User: The target is a ParB/Sulfiredoxin domain-containing protein from Actinomycetota.

Target sequence: MAVKWLDDPEDHDYDAAADYLSMLAEEATVTATVNALKSAKPVYREAKDILRAARLALLPPDNPHVRSDVNKIGHGKKLSPILLVRGTPADALQIADGYHRVCASYLTDEDTAIPCRLVSWVPKA

Starting antibody Fv, numbered sequentially along each chain: VH: QVQLVETGGGLVQPGGSLRLSCEASEITFSDSRMTWVRQAPGKGLEWVSLINSDGYQFLSDSLKGRFTVSRDNSKNTMNLEMNSLRAGDTAVYYCARRYRPRDFILDVWGQGTTVTVSS VL: AIQLTQSPSSLSASVGDRVTITCQATHDLSFSRNWYQQKPGKAPKLLIYDISNLHTGVPSRFSGSGFGTTFTFTISSLQPEDIATYFCHQRYLLESIFGPGTKVEIK

Folding the sequences together gives this model.
Amino acid sequence: MAVKWLDDPEDHDYDAAADYLSMLAEEATVTATVNALKSAKPVYREAKDILRAARLALLPPDNPHVRSDVNKIGHGKKLSPILLVRGTPADALQIADGYHRVCASYLTDEDTAIPCRLVSWVPKA
Amino acid sequence: QVQLVETGGGLVQPGGSLRLSCEASEITFSDSRMTWVRQAPGKGLEWVSLINSDGYQFLSDSLKGRFTVSRDNSKNTMNLEMNSLRAGDTAVYYCARRYRPRDFILDVWGQGTTVTVSS
Amino acid sequence: AIQLTQSPSSLSASVGDRVTITCQATHDLSFSRNWYQQKPGKAPKLLIYDISNLHTGVPSRFSGSGFGTTFTFTISSLQPEDIATYFCHQRYLLESIFGPGTKVEIK
Repeated sequence: MAVKWLDDPEDHDYDAAADYLSMLAEEATVTATVNALKSAKPVYREAKDILRAARLALLPPDNPHVRSDVNKIGHGKKLSPILLVRGTPADALQIADGYHRVCASYLTDEDTAIPCRLVSWVPKA
Repeated sequence: QVQLVETGGGLVQPGGSLRLSCEASEITFSDSRMTWVRQAPGKGLEWVSLINSDGYQFLSDSLKGRFTVSRDNSKNTMNLEMNSLRAGDTAVYYCARRYRPRDFILDVWGQGTTVTVSS
Repeated sequence: AIQLTQSPSSLSASVGDRVTITCQATHDLSFSRNWYQQKPGKAPKLLIYDISNLHTGVPSRFSGSGFGTTFTFTISSLQPEDIATYFCHQRYLLESIFGPGTKVEIK
């Protein structure tokens, strides 16, 4: 069974990313970084590499959000690409949107090439 | 071709502990996804655990807390630590490889090692 | 919990007979459905993967099909070397789940 992906994130995915990133940076930086995510070309990464770079655990299948994404996959529905923000080499990768989708993709096929938008933080001018 | 050999089976008393090992004879072990499956005498197959090439592990719900799976890629081995053993754990324990691309099939099996839990 | 059932639990047939084994899953989501053969004293052996694909070296008399929560295994012409127990298997996420097995014997 292959995980199916939308070509582009949806508007609410960017809104969720902004919400998450606002815990880490001020509004001007968040806005600029989300705009950069909207312009980024897709890159492909495996779930294990994303989780290791983010220093995050694989959430189990009984997590409600992971279960919801697993059900989407099982019914052939498409998932939104993952929104990623990197800092310095010492910083953990930020999964700005899609942590549960990364986990569900791993549980389906560990080697899935996951479409991502990956940018660095955009400092305010 | 990968060949798998299980060792460490034997007789153990209830409440005891045992460590099983699965050794791969080929250099593909570091990319392999490994599984333990057991079979009680005269019974069917029961999945015990898996461990992915990256070290992520998952155990059967009924065995969590008593069993732990691990791997050592430098020795081409997978291990099963079994604690608080019960009579119901008596079985032949097989290690098996899950075929990597997109199949979660068990394409290579060891011959099994027998664990007997008896007073 | 996720379970598989198999029917029949055992069967006895003549050489040349067509035999069919049915596996029933408790829910409709599955990621892989397979069939294994286990001869006495031996480790299991993969026969059919992803419902209907023959594994390398498996004779063409073996076949599989399935729809919904049900999948079947057929031997079109039973041979003496087919005496074994046959297990259905389903993958769901990281779990491998086996059916209880069907013992096949020659009359």

Advisor: All structures and outcomes here are computed from models of the binding interface, not measured.

User: What does light-chain R91N do?

Advisor: It is predicted to destabilize the complex. In CDR-L3, R91 hydrogen-bonds to the backbone of the target's helical residues L107 and T108. Asparagine is probably too short to do the same, although the variant has no reliable pose to confirm this. The starting design remains the incumbent.

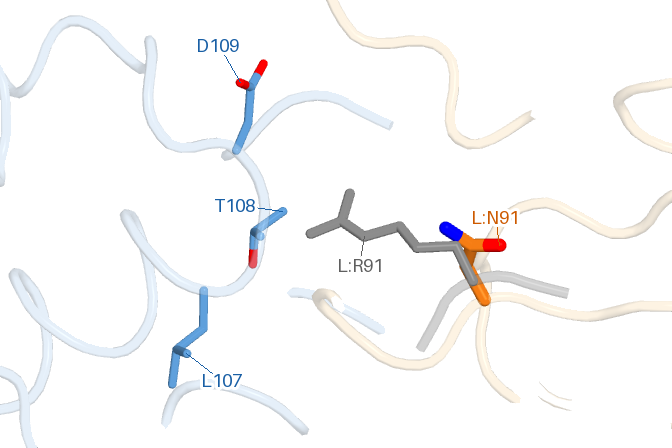
Light-chain R91N near target L107, T108 and D109, with the old side chain gray, the new one orange and target residues blue. These views use one predicted model apiece and draw its polar contacts as dashes; some don't hold up in repeat predictions, and the text doesn't count them.

User: And heavy-chain S53N?

Advisor: Computed binding goes up, making this the incumbent. The CDR-H2 serine only grazes target K48, and the asparagine forms no lasting contact, so the contacts leave the gain unexplained.

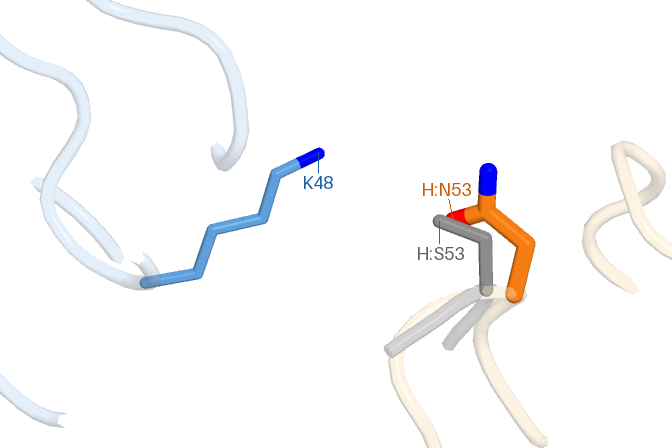
Heavy-chain S53N beside target K48.

User: What about heavy-chain N53T with light-chain S30N?

Advisor: The pair is predicted to be damaging and is dropped. Heavy-chain T53 gains a hydrogen bond to target E110, while light-chain N30, in CDR-L1, brushes target G74 as well as M1. Light-chain F31, however, loses its packing on target T108. An added hydrogen bond does not guarantee a better design, and neither swap can be blamed individually.

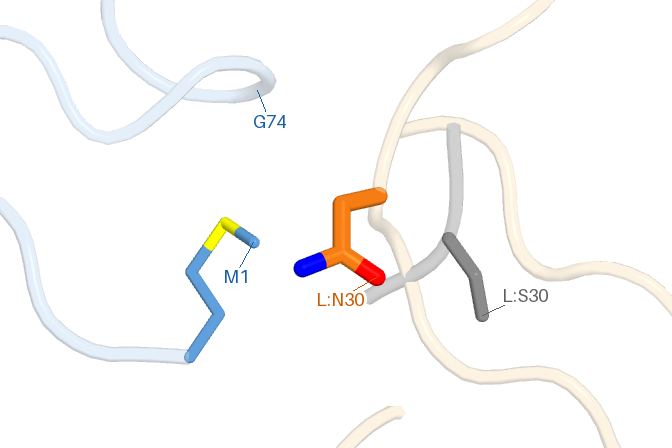
Light-chain S30N with target M1 and G74.

User: How does light-chain Y92S fare?

Advisor: It is predicted to destabilize the complex severely, so the tyrosine stays. Y92 only skims the target helix at V70 and N71, yet the serine variant cannot be placed with confidence. The ring may support the shape of CDR-L3 in a way its light contacts do not reveal.

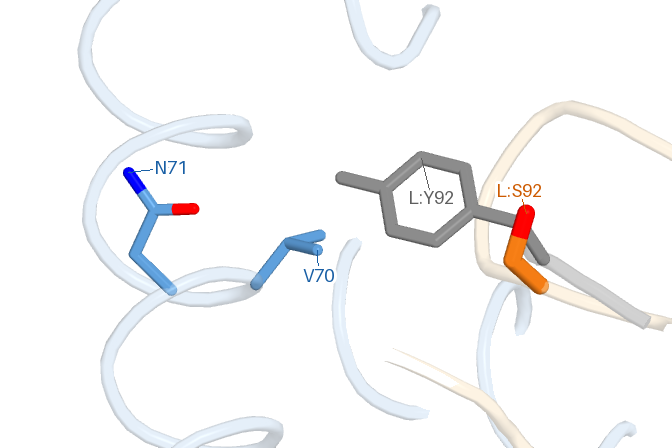
Light-chain Y92S, laid onto the earlier design's pose, near target V70 and N71.

User: What happens with heavy-chain R102Y?

Advisor: Computed binding goes down, and the incumbent holds. In CDR-H3, R102 rests against target D109. Tyrosine keeps that contact and adds target M1, but light-chain F31 loses target M1 and T108, and heavy-chain N52 loses its hydrogen bond to target E110. The ring may compete with F31, and the swap also removes a positive charge beside an acidic loop.

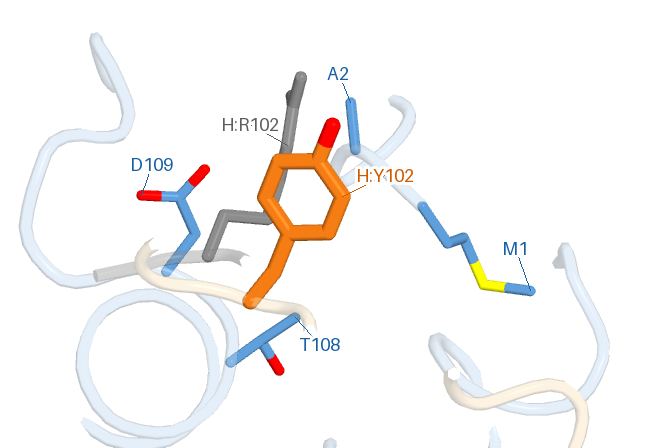
Heavy-chain R102Y with target M1, A2, T108 and D109.

User: Suppose heavy-chain D54V is combined with light-chain R91N?

Advisor: That is predicted to be highly damaging and is not kept. Heavy-chain D54, in CDR-H2, packs and hydrogen-bonds with target Y106, and a valine side chain cannot make that bond. Light-chain R91's backbone bonds are again at stake. With no trustworthy pose, the loss of polar anchors on both chains is only a likely explanation.

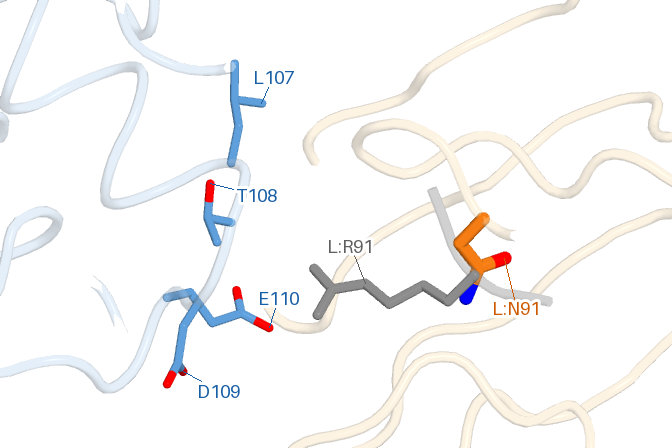
Light-chain R91N near target L107, T108, D109 and E110.

User: And light-chain L94V?

Advisor: This swap is predicted to stabilize the complex and joins heavy-chain N53 in the incumbent. The CDR-L3 leucine packs against target L107 and E110, whereas valine just grazes L107. Reduced contact does not explain the gain, though a smaller side chain might let its neighbors settle better.

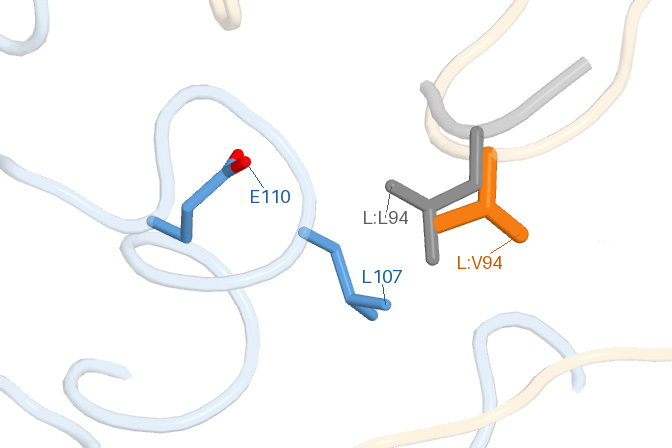
Light-chain L94V beside target L107 and E110.

User: What comes of light-chain L29I plus light-chain R91S?

Advisor: Computed binding falls sharply, so both are discarded. In CDR-L1, L29 lies against target G74, while isoleucine only brushes target N71. Light-chain S91 makes no stable contact in place of arginine's backbone bonds. Heavy-chain R33 also loses its salt bridges to target E110 and D111, and heavy-chain D54 ends up near the like-charged E110. The disturbance spans both chains, though neither swap's share is isolated.

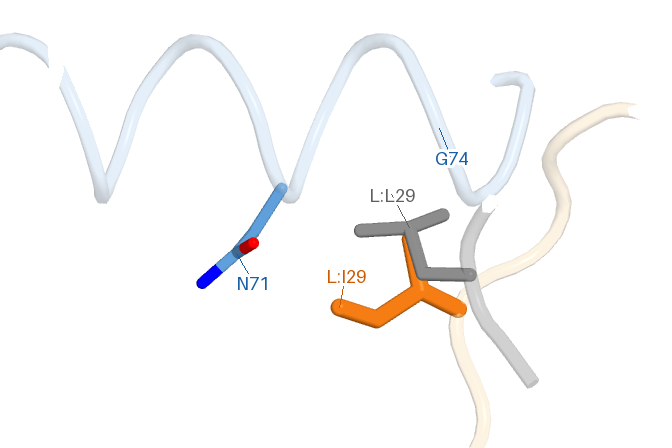
Light-chain L29I with target N71 and G74.

User: What does heavy-chain R98A do?

Advisor: It is predicted to be very damaging, and the arginine stays. From CDR-H3, R98 forms a salt bridge with target E110, which alanine has neither the length nor the charge to replace. The bridge from heavy-chain R33 to target D111 also disappears, suggesting that R98 helps position the antibody on the whole acidic loop.

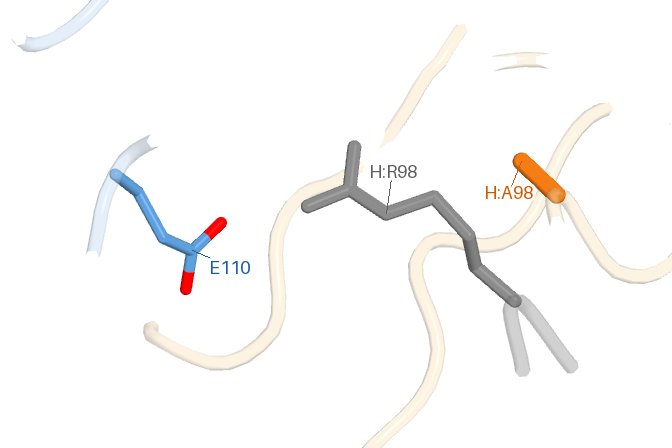
Heavy-chain R98A and target E110.

User: How about heavy-chain D54E with heavy-chain F58Y?

Advisor: Together they are predicted to destabilize the complex, leaving the incumbent unchanged. The longer E54 keeps the hydrogen bond to target Y106 and gains a salt bridge with target K48, but no longer packs on Y106. Also in CDR-H2, F58 covers target L58, Y106 and L107, while tyrosine retains only L107. The lost packing may outweigh the new charge pair.

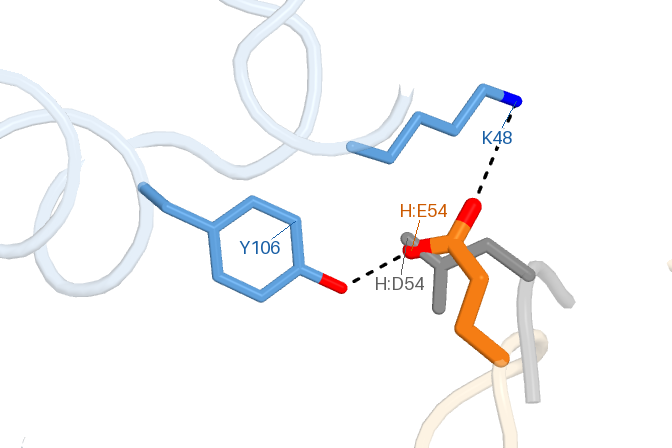
Heavy-chain D54E with target K48 and Y106.

User: And heavy-chain D103S with light-chain S30N?

Advisor: The pair is predicted to be advantageous, and both swaps enter the incumbent. Heavy-chain position 103, in CDR-H3, has no persistent target contact before or after, and light-chain position 30 still only grazes target M1. Nearby, heavy-chain R100 gains packing on target D111 and heavy-chain F104 on target D109, though light-chain R91 loses its bond to target L107. Removing a negative charge may help CDR-H3 approach the acidic loop, but neither swap is tested alone.

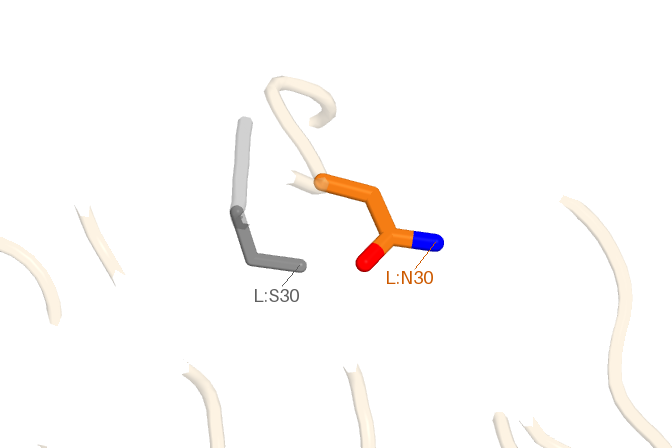
Light-chain S30N, with no target residue close enough to be drawn.

User: What about heavy-chain R98Y and heavy-chain F104V?

Advisor: Computed binding drops steeply, and neither is adopted. R98's salt bridge to target E110 and F104's packing on target D109 vanish, with neither replacement holding a contact. Heavy-chain R100 also loses its bridge to D109. This fits the alanine result at position 98, where positive charge seems important, although the valine may contribute too.

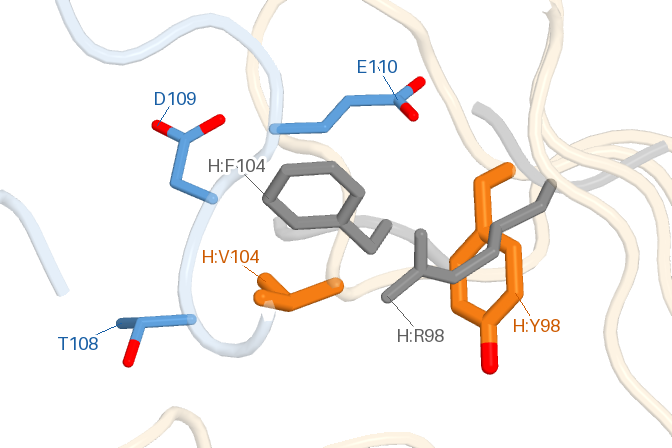
Heavy-chain R98Y and F104V near target T108, D109 and E110.

User: How does light-chain L93V turn out?

Advisor: It is predicted to destabilize the complex greatly, so leucine is retained. From CDR-L3, L93 spans a hydrophobic patch of target P61, V70 and L107. The shorter valine misses V70, and light-chain F31 and heavy-chain F58 and F104 lose some packing too. Leucine's reach appears to matter here, unlike at neighboring light-chain position 94.

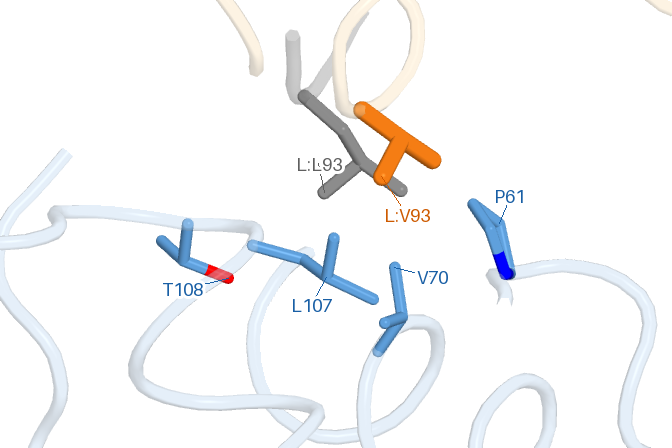
Light-chain L93V with target P61, V70, L107 and T108.

User: What if light-chain F31M comes with light-chain L93R?

Advisor: The predicted damage is large, and the incumbent stands. F31, in CDR-L1, packs against target M1, V70, G74 and T108, next to the patch held by L93. No dependable pose emerges for the variant. Plausibly, flexible methionine replaces the ring poorly and arginine brings charge onto a nonpolar surface, but their effects cannot be separated.

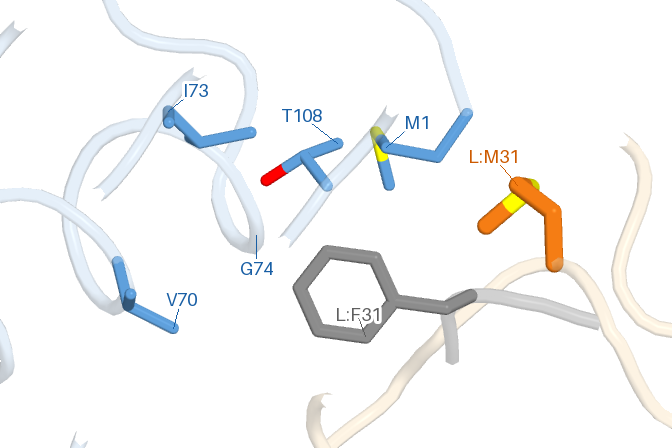
Light-chain F31M, laid onto the earlier design's pose, with target M1, V70, I73, G74 and T108.

User: And heavy-chain Y56T with heavy-chain F58W?

Advisor: Computed binding goes down substantially, so these CDR-H2 swaps are left out. Y56 packs on target L58 and Y106, which threonine scarcely reaches, while W58 keeps phenylalanine's partners. Heavy-chain D54 loses packing on target K48 and Y106, and heavy-chain R98 loses its bridge to target E110. Either the missing ring or the bulkier tryptophan could be shifting the fit.

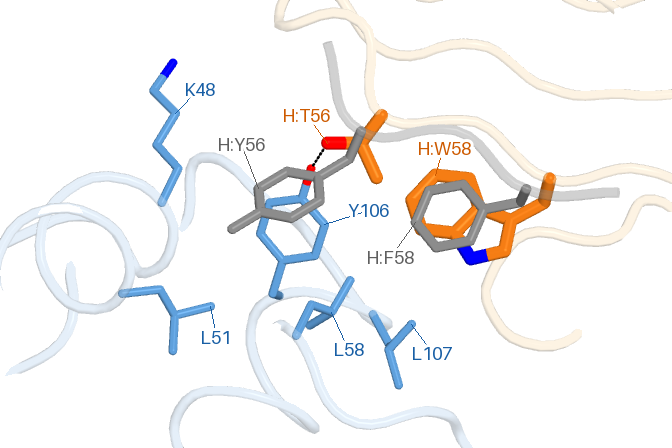
Heavy-chain Y56T and F58W with target K48, L51, L58, Y106 and L107.

User: Which design is best overall, and what does this target want?

Advisor: The best carries heavy-chain S53N and D103S with light-chain S30N and L94V. It is predicted to bind far better than the start, with a confidently modelled interface.

Its sequence: VH: QVQLVETGGGLVQPGGSLRLSCEASEITFSDSRMTWVRQAPGKGLEWVSLINNDGYQFLSDSLKGRFTVSRDNSKNTMNLEMNSLRAGDTAVYYCARRYRPRSFILDVWGQGTTVTVSS VL: AIQLTQSPSSLSASVGDRVTITCQATHDLNFSRNWYQQKPGKAPKLLIYDISNLHTGVPSRFSGSGFGTTFTFTISSLQPEDIATYFCHQRYLVESIFGPGTKVEIK

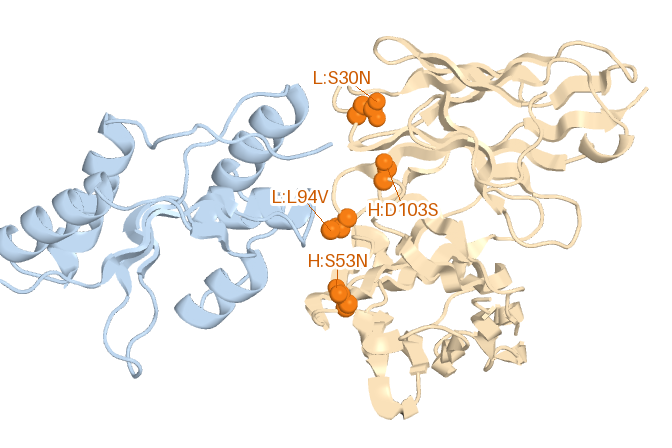
The whole final complex, with the target pale blue, the binder pale orange and side chains that differ from the start as orange spheres.

The predictions favor positive charge facing the target's D109, E110 and D111 loop, supplied by heavy-chain R33, R98 and R100, with heavy-chain F104 packed alongside and R102 retained. Around target L58, Y106 and L107, they favor the aromatic rings of heavy-chain Y56 and F58, with heavy-chain N52 and D54 hydrogen-bonding to Y106.

They also favor the long hydrogen-bond donor light-chain R91 at the backbone of target T108. The patch around target V70 suits the aromatic light-chain F31 and Y92 and the full reach of light-chain L93, with light-chain L29 against target G74.

The predicted gains come from positions at the margins of the interface. The models argue against shortening the central side chains, removing the arginines, or trading established packing for a new polar contact.